# Editing an antibody against a four-helix bundle protein

The target is a four-helix bundle protein from Verrucomicrobiota.

Target sequence: MSARASAVKLTKSTKVILQSWDQVKTCWRDSRQREFEKDFIETLPDDISAAIRVIEEIDKIITRARRDCEN

Starting antibody Fv, with heavy (HC) and light (LC) chains each numbered sequentially: VH: QVQLKESGPGLVAPSQSLSITCTVSGFSLTSSDLHWVRQPPGKGLEWLGVIWFFDFESYNSALMSRVSISKDNSKSQVFLKMKSLQTDDTAMYYCARTDTANGGLRRSFDYWGQGTSVTVSS VL: QAVVTQESALTTSPGETVTLTCRSSTGAVTTRHYANWVQEKPDHLFTGLIGGTSNRVPGVPARFSGSLIGDKAALTITGAQTEDEAIYFCALRDGGIWVFGGGTKLTVL

Every structure and effect described here comes from computational prediction rather than measurement.

## Round 1: HC Phe53Tyr, HC Phe56Ile, HC Ser58Glu

Is this variant a stronger binder than the baseline, the best design so far?

Prediction: No, about equivalent. All three positions lie in CDR-H2. Tyr53 keeps phenylalanine's contact with target Ile52 and Arg53, and its hydroxyl allows a hydrogen bond to the backbone of target Ser49. Ile56 holds target Lys15 but exchanges Leu18 and Pro45 for Thr14, while Glu58 rests against target Pro45, which serine only grazes. Gains and losses may cancel, and the starting design remains the baseline.

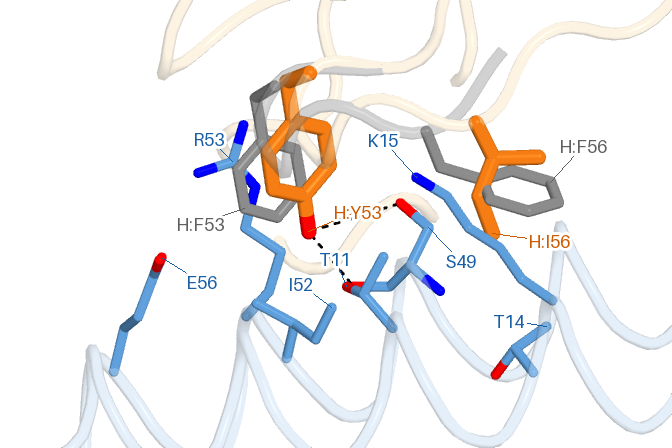
HC Phe56Ile and Phe53Tyr near target Lys15, Ser49 and Arg53, with old side chains gray, new ones orange and target residues blue. Each close-up shows one of several predicted models, with close polar atoms joined by dashes; the text follows the consensus of the predictions, so the two can differ.

## Round 2: LC Gly96Ser

Briefly: what does this edit do to binding?

Prediction: Impairs it. Gly96, in CDR-L3, only brushes target Glu42, and the serine variant has no reliable placement on the target. So faint a contact does not explain the loss, and glycine stays.

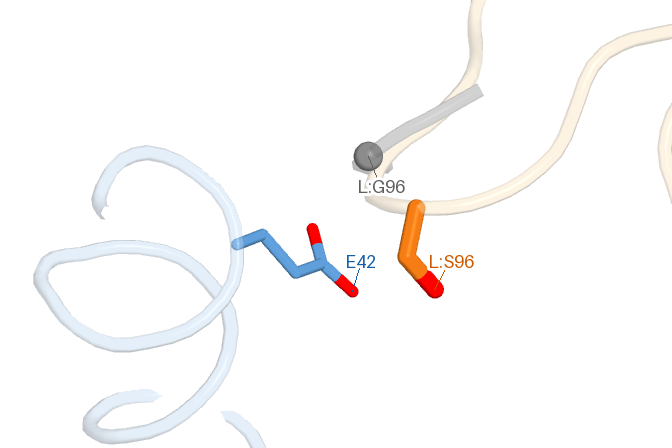
LC Gly96Ser with target Glu42.

## Round 3: HC Ser58Tyr

Does this edit reduce the binder's affinity for the target?

Prediction: Yes, affinity seems to decrease. Ser58 sits lightly beside target Pro45, and with tyrosine the complex becomes uncertain. Since round 1 accommodates glutamate here, the trouble may be the broad, rigid ring. The edit is dropped.

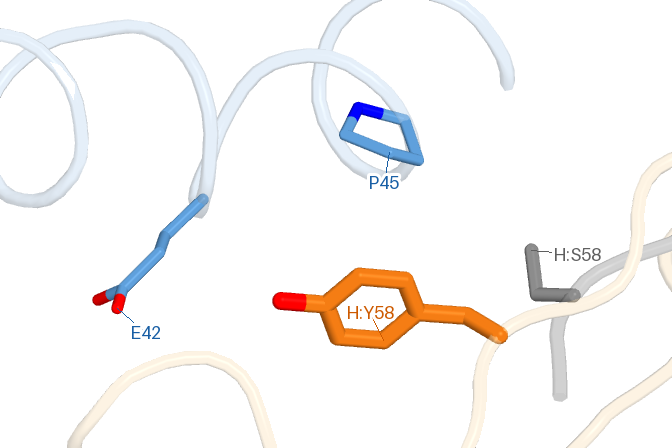
HC Ser58Tyr with target Glu42 and Pro45.

## Round 4: HC Ser31Phe, HC Phe56Tyr, HC Gly103Pro

Which better describes this variant: a stronger binder than the baseline, or a weaker one?

Prediction: A weaker one. In the baseline, Ser31 of CDR-H1 hydrogen-bonds through its backbone to target Arg53, Phe56 covers target Lys15, Leu18 and Pro45, and Gly103 of CDR-H3 skims target Ala50 and Arg53. Added bulk, a new hydroxyl or a stiffened loop could each interfere, but no dependable structure emerges to distinguish them. None is kept.

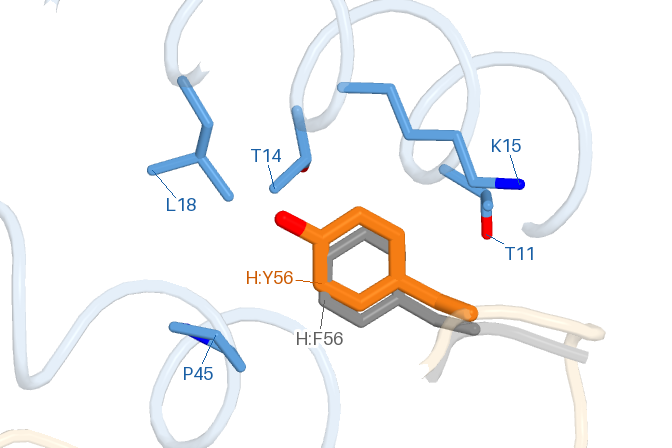
HC Phe56Tyr, laid onto the baseline pose, near target Lys15, Leu18 and Pro45.

## Round 5: HC Ser31Tyr

If this edit were made, would binding to the target suffer?

Prediction: Yes, binding would suffer severely. The variant's binding mode is unresolved. Ser31 uses its backbone to hold target Arg53, and although tyrosine has the same backbone atoms, its ring may push them out of position. This fits round 4, which includes phenylalanine here. Serine stays.

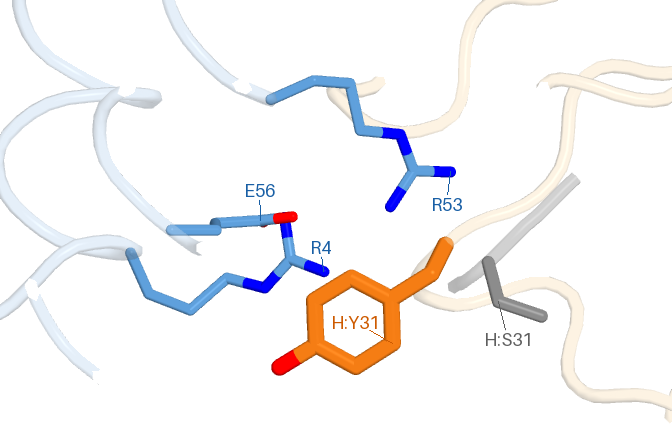
HC Ser31Tyr, laid onto the baseline pose, near target Arg4, Arg53 and Glu56.

## Round 6: HC Ser31Asp, HC Gly103Ser, LC Asp94Asn

Determine whether this variant retains, exceeds, or falls short of the baseline's binding.

Prediction: Falls short of it. Ser31 and Gly103 both border target Arg53, while Asp94 of CDR-L3 has no lasting target contact. Aspartate might seem a natural partner for the arginine, yet no trustworthy complex forms. Position 31 may be sensitive to more than bulk, though the other edits could be responsible. All are discarded.

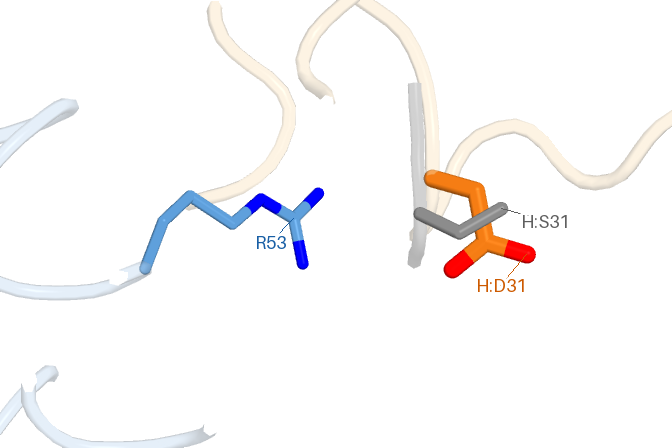
HC Ser31Asp with target Arg53.

## Round 7: HC Thr30Arg, HC Phe54Leu, HC Arg107Lys

Is this variant a stronger binder than the baseline?

Prediction: No, far weaker. Thr30 of CDR-H1 makes no steady contact, but Phe54 of CDR-H2 nestles among target Thr11, Ile48, Ser49 and Ile52. Arg107 of CDR-H3 forms a salt bridge with target Asp46 and hydrogen-bonds to its backbone. Lysine keeps the charge without arginine's spread of hydrogen-bond donors, which may matter, but the variant cannot be placed reliably and no edit is isolated. The baseline stands.

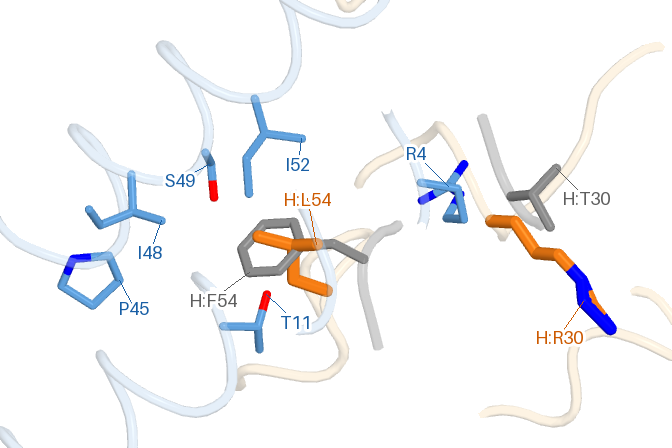
HC Phe54Leu and Thr30Arg near target Arg4, Thr11, Ile48 and Ile52.

## Round 8: HC Phe54Met, LC Arg32Pro, LC Gly95Leu

Briefly: what do these edits do to binding?

Prediction: Impair it greatly. Proline cannot make the salt bridge from Arg32, in CDR-L1, to target Asp47, and it may also distort the loop. Methionine replaces the ring beside target Ile48 and Ile52, and leucine puts a nonpolar group where Gly95 of CDR-L3 grazes target Glu42. With no credible arrangement of the complex, these remain only possible causes. Nothing carries forward.

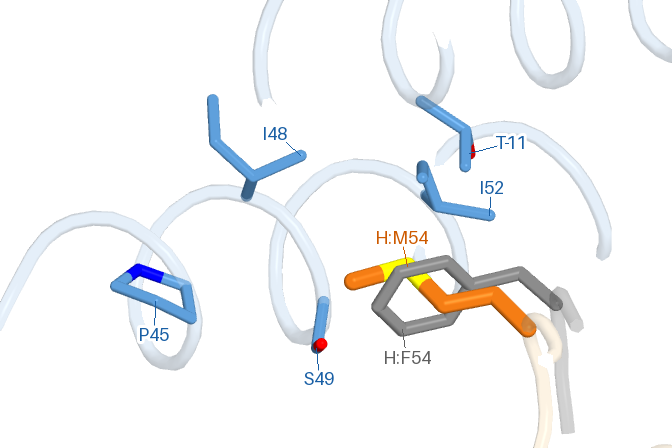
HC Phe54Met near target Thr11, Ile48, Ser49 and Ile52.

## Round 9: HC Ser32Tyr, LC Gly95His, LC Gly96His

Do these edits reduce the binder's affinity for the target?

Prediction: Yes, affinity seems to decrease. Ser32 of CDR-H1 lies at the fringe of target Arg53, and both glycines at the fringe of target Glu42. Rings at all three sites leave the docking uncertain, and such slight original contacts offer no clear explanation. The edits are set aside.

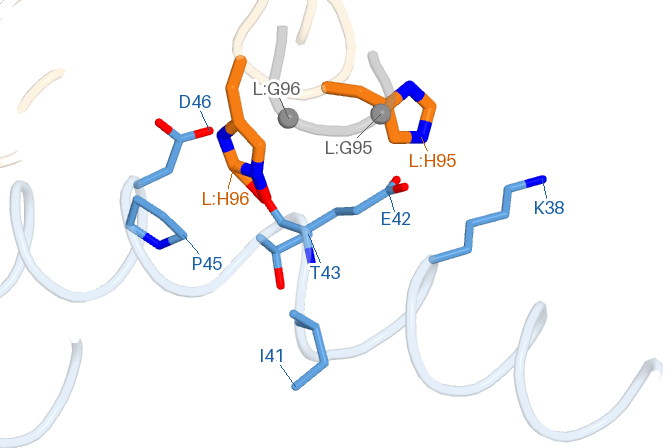
LC Gly96His and Gly95His near target Lys38, Glu42 and Asp46.

## Round 10: HC Ser32Met, HC Ser58Lys, LC Gly96Arg

Which better describes this variant: a stronger binder than the baseline, or a weaker one?

Prediction: A weaker one. Long side chains replace small residues that just reach target Arg53, Pro45 and Glu42, respectively. Positive charge near the glutamate looks reasonable, but no convincing pose appears, and the contacts do not reveal why. The baseline is unchanged.

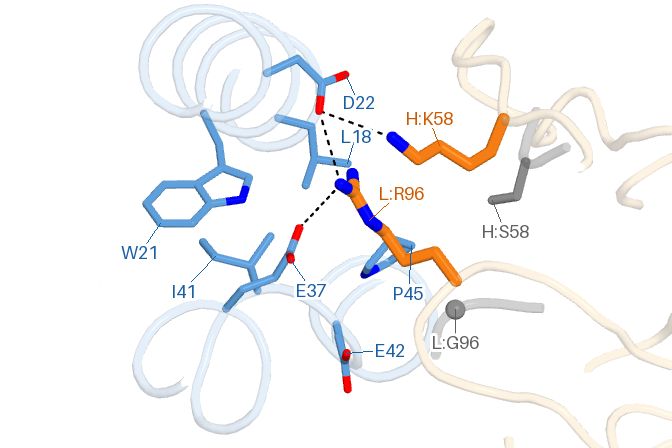
LC Gly96Arg and HC Ser58Lys near target Asp22, Glu37, Glu42 and Pro45.

## Round 11: HC Thr30Ser, HC Phe53Trp, LC Gly95Leu

If these edits were made, would binding to the target suffer?

Prediction: Yes, it would suffer badly. Phe53 lies against target Ser49, Ile52 and Arg53, where tryptophan's double ring may be too large. However, Gly95Leu, beside target Glu42, also features in the steep loss of round 8. Thr30 has no regular contact to lose. The variant finds no settled position and is dropped.

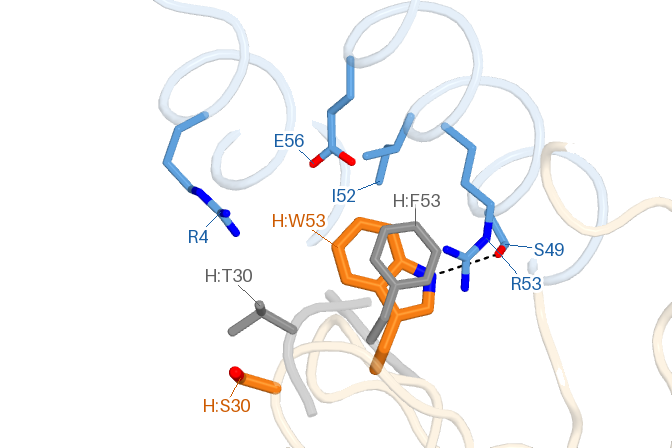
HC Phe53Trp and Thr30Ser near target Ser49, Ile52, Arg53 and Glu56.

## Round 12: HC Phe53Pro, HC Ser58Leu, LC Gly96Arg

Determine whether this variant retains, exceeds, or falls short of the baseline's binding.

Prediction: Roughly retains it. The antibody shifts on the target. Pro53 keeps only target Ser49, and Leu58 has no steady partner. Arg96 lies against target Glu42 and forms a salt bridge with Asp22, although the like-charged Lys25 is close.

HC Thr30 and Ser31 gain hydrogen bonds to target Glu56, while HC Trp52 and Phe54 lose contact with target Ser49. The new polar interactions may offset the lost packing. The starting design remains the baseline.

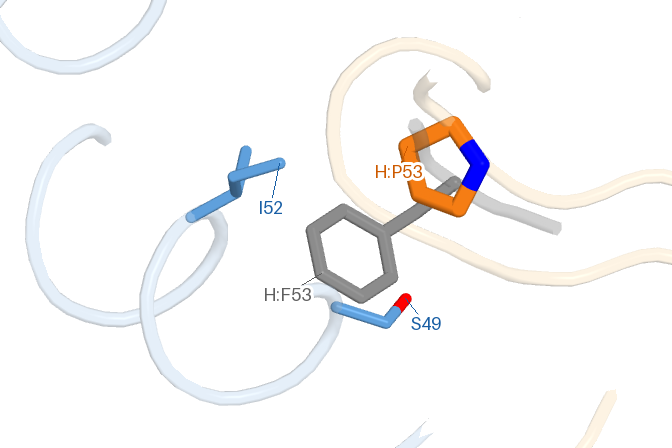
HC Phe53Pro, with the old binder laid onto the new pose, near target Ser49 and Ile52.

## Round 13: HC Phe54Thr, HC Ser58Leu, LC Gly95Arg

Is this variant a stronger binder than the baseline?

Prediction: Yes, stronger. The pose moves, and Thr54 trades phenylalanine's broad nonpolar contact for a hydrogen bond to target Ser49. Leu58 rests against target Glu42. Arg95 reaches target Glu35 and Asp39 to form salt bridges, despite lying against the positive Lys38. That acidic patch may explain why variants with leucine or histidine here fare differently, though no edit is tested alone.

Elsewhere, HC Asp33 pairs with target Arg53, LC Arg93 pairs with target Asp47, and HC Trp52 hydrogen-bonds to target Asp46. HC Thr100 and Arg107 lose their hydrogen bonds to target Arg53 and the Asp46 backbone, respectively. This variant becomes the baseline.

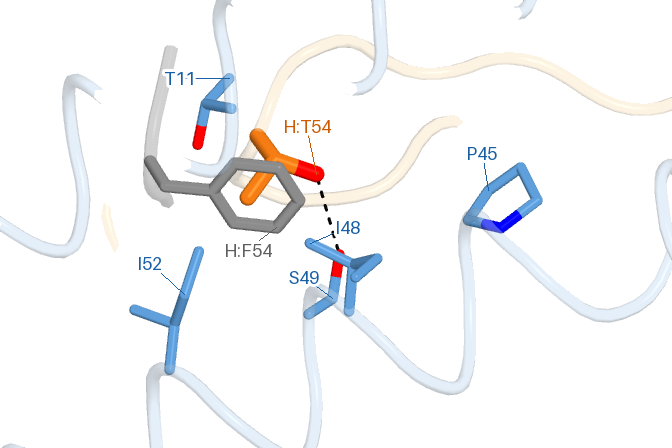
HC Phe54Thr near target Thr11, Ile48, Ser49 and Ile52.

## Round 14: HC Trp52Ile, HC Gly103Glu, HC Arg107Tyr

Briefly: what do these edits do to binding?

Prediction: Impair it sharply. Trp52 of CDR-H2 spans target Pro45, Asp46 and Ser49. Isoleucine cannot supply its hydrogen bond to that aspartate, nor can tyrosine supply Arg107's salt bridge. Glu103 adds charge and bulk near target Ala50, Arg53 and Val54. The resulting structure is unreliable, but a loosened grip on target Asp46 is a plausible cause. None is kept.

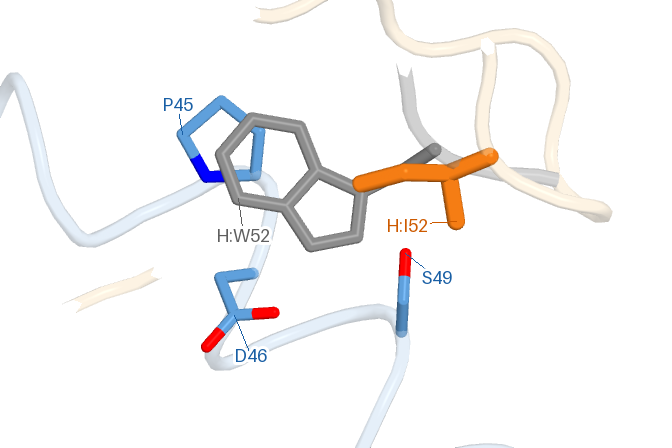
HC Trp52Ile with target Pro45, Asp46 and Ser49.

## Round 15: HC Phe53Leu

Does this edit reduce the binder's affinity for the target?

Prediction: Yes, affinity seems to fall steeply. No well-defined complex remains. Leucine is hydrophobic but lacks the flat face that Phe53 presents to target Ser49, Ile52 and Arg53. This pose probably needs a ring of that size: tyrosine is tolerated in round 1, whereas the proline variant holds level only with other edits and a shifted pose. Phenylalanine stays.

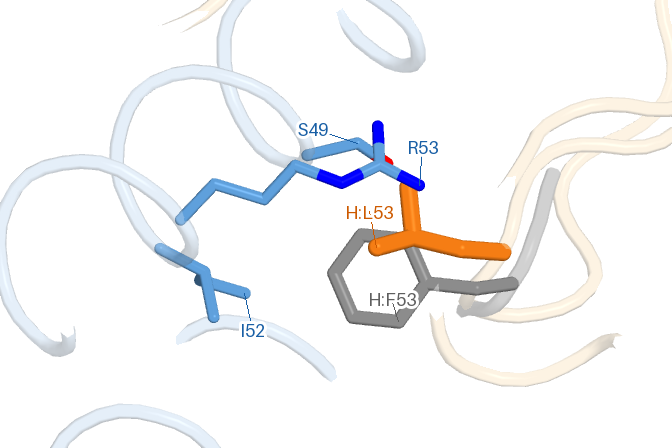
HC Phe53Leu, laid onto the baseline pose, near target Ser49, Ile52 and Arg53.

## Round 16: HC Asp99Tyr

Which better describes this variant: a stronger binder than the baseline, or a weaker one?

Prediction: A stronger binder. Neither residue at this CDR-H3 position touches the target consistently, so the effect is probably indirect, perhaps through loop shape or the removal of a negative charge. HC Phe56 gains contact with target Ile48, and HC Arg107 gains a salt bridge to target Asp47. The bridges from HC Asp33 to target Arg53 and from LC Arg93 to target Asp47 disappear. Tyr99 joins the baseline.

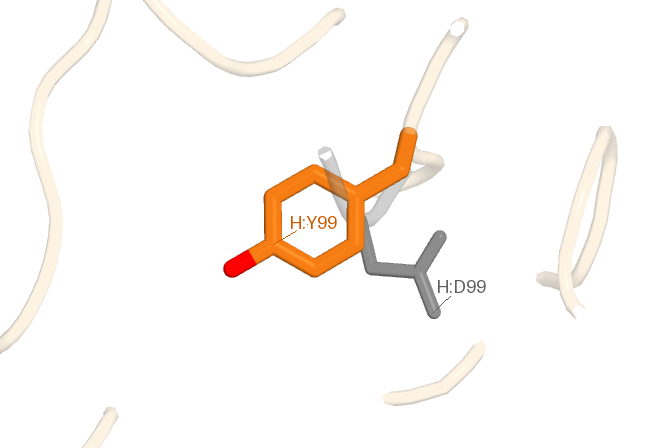
HC Asp99Tyr, with no target residue close enough to be drawn.

## Round 17: HC Ser32Asp, HC Phe56Leu, HC Ala101Gly

If these edits were made, would binding to the target suffer?

Prediction: No, binding would actually improve. Leu56 preserves phenylalanine's contacts with target Thr11, Thr14, Lys15, Pro45 and Ile48. Asp32 and, in CDR-H3, Gly101 only graze target Arg53, like their predecessors.

The gains appear nearby: HC Tyr99 now leans against and hydrogen-bonds to target Arg53, which the backbone of HC Thr100 also engages. HC Trp52 loses its hydrogen bond to target Asp46, and HC Arg107 its bridge to target Asp47. Glycine's flexibility or aspartate's charge may help the loops settle around the target arginine, but their effects cannot be separated. All three edits enter the baseline.

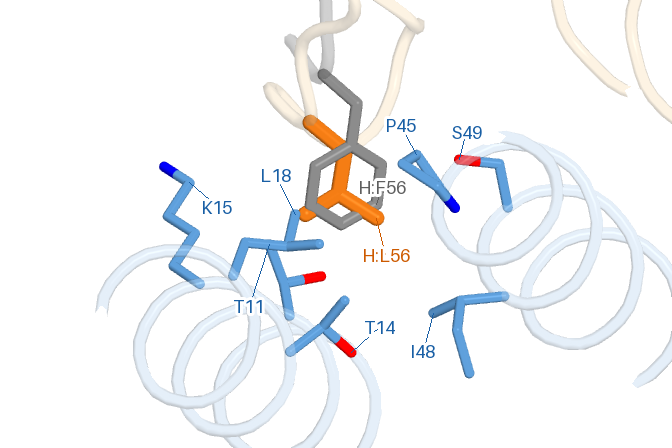
HC Phe56Leu near target Thr11, Thr14, Lys15, Pro45 and Ile48.

## Round 18: HC Asp32Glu, HC Thr100Asn, LC Gly96Asn

Determine whether this variant retains, exceeds, or falls short of the baseline's binding.

Prediction: Falls far short of it. Thr100 of CDR-H3 fits against target Ser49 and Ala50 while its backbone holds target Arg53. Asparagine lacks threonine's methyl group and may disturb that fit. Glu32 lengthens a side chain near the same arginine, and Asn96 adds one near target Glu42 and Thr43. The pose is too uncertain to assign a cause, and the baseline stands.

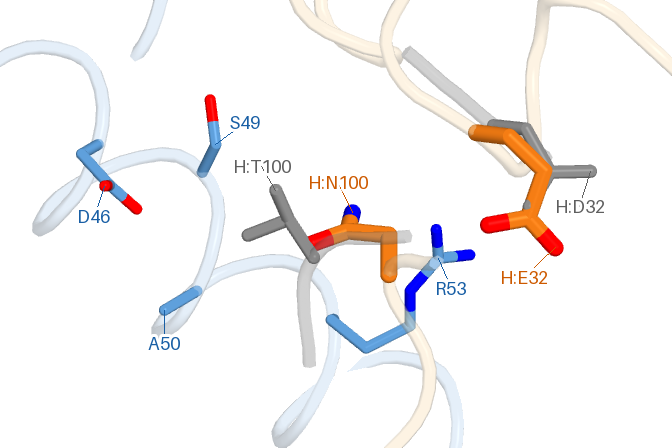
HC Thr100Asn and Asp32Glu, laid onto the baseline pose, near target Ser49, Ala50 and Arg53.

## The final design

The round 17 design is the best overall, with a confidently modelled interface and far stronger predicted binding than the start. It carries HC Ser32Asp, Phe54Thr, Phe56Leu, Ser58Leu, Asp99Tyr and Ala101Gly, plus LC Gly95Arg.

Final sequence: VH: QVQLKESGPGLVAPSQSLSITCTVSGFSLTSDDLHWVRQPPGKGLEWLGVIWFTDLELYNSALMSRVSISKDNSKSQVFLKMKSLQTDDTAMYYCARTYTGNGGLRRSFDYWGQGTSVTVSS VL: QAVVTQESALTTSPGETVTLTCRSSTGAVTTRHYANWVQEKPDHLFTGLIGGTSNRVPGVPARFSGSLIGDKAALTITGAQTEDEAIYFCALRDRGIWVFGGGTKLTVL

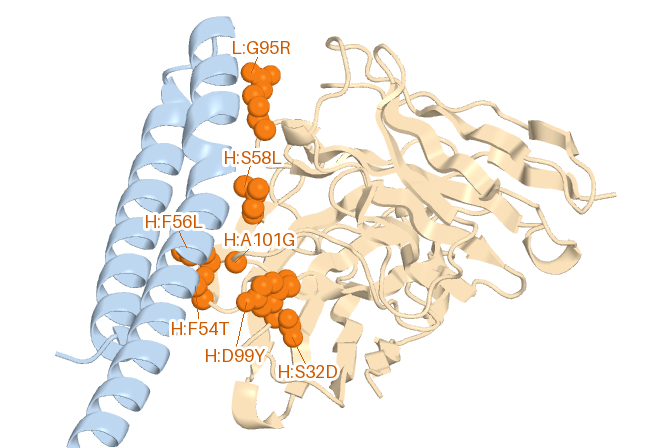
The whole final complex, with the target pale blue, the binder pale orange and side chains that differ from the start as orange spheres.

## What this target wants from a binder

The predictions favor surrounding target Arg53 with rings and hydrogen-bond partners: phenylalanine at HC 53, tyrosine at HC 99 (which also reaches target Glu57), and the backbones of HC Ser31 and Thr100.

Along the helical surface, they favor tryptophan at HC 52 over target Pro45, Asp46 and Ser49, and a small hydroxyl side chain at HC 54 for target Ser49. Leucine suits HC 56, between target Thr11, Lys15 and Ile48, and HC 58, beside target Glu42, which LC Ile97 also touches.

For the target's acidic residues, they favor arginines: HC 107 and LC 93 for Asp46, and LC 95 for Glu35 and Asp39. Several of these preferences rest on combined edits or unchanged contacts rather than individual tests.

The clearest edits to avoid, each predicted to weaken binding on its own, are HC Ser31Tyr, HC Phe53Leu, HC Ser58Tyr and LC Gly96Ser. Replacing HC Trp52, Thr100 or Arg107 also looks risky, though that evidence comes only from combinations.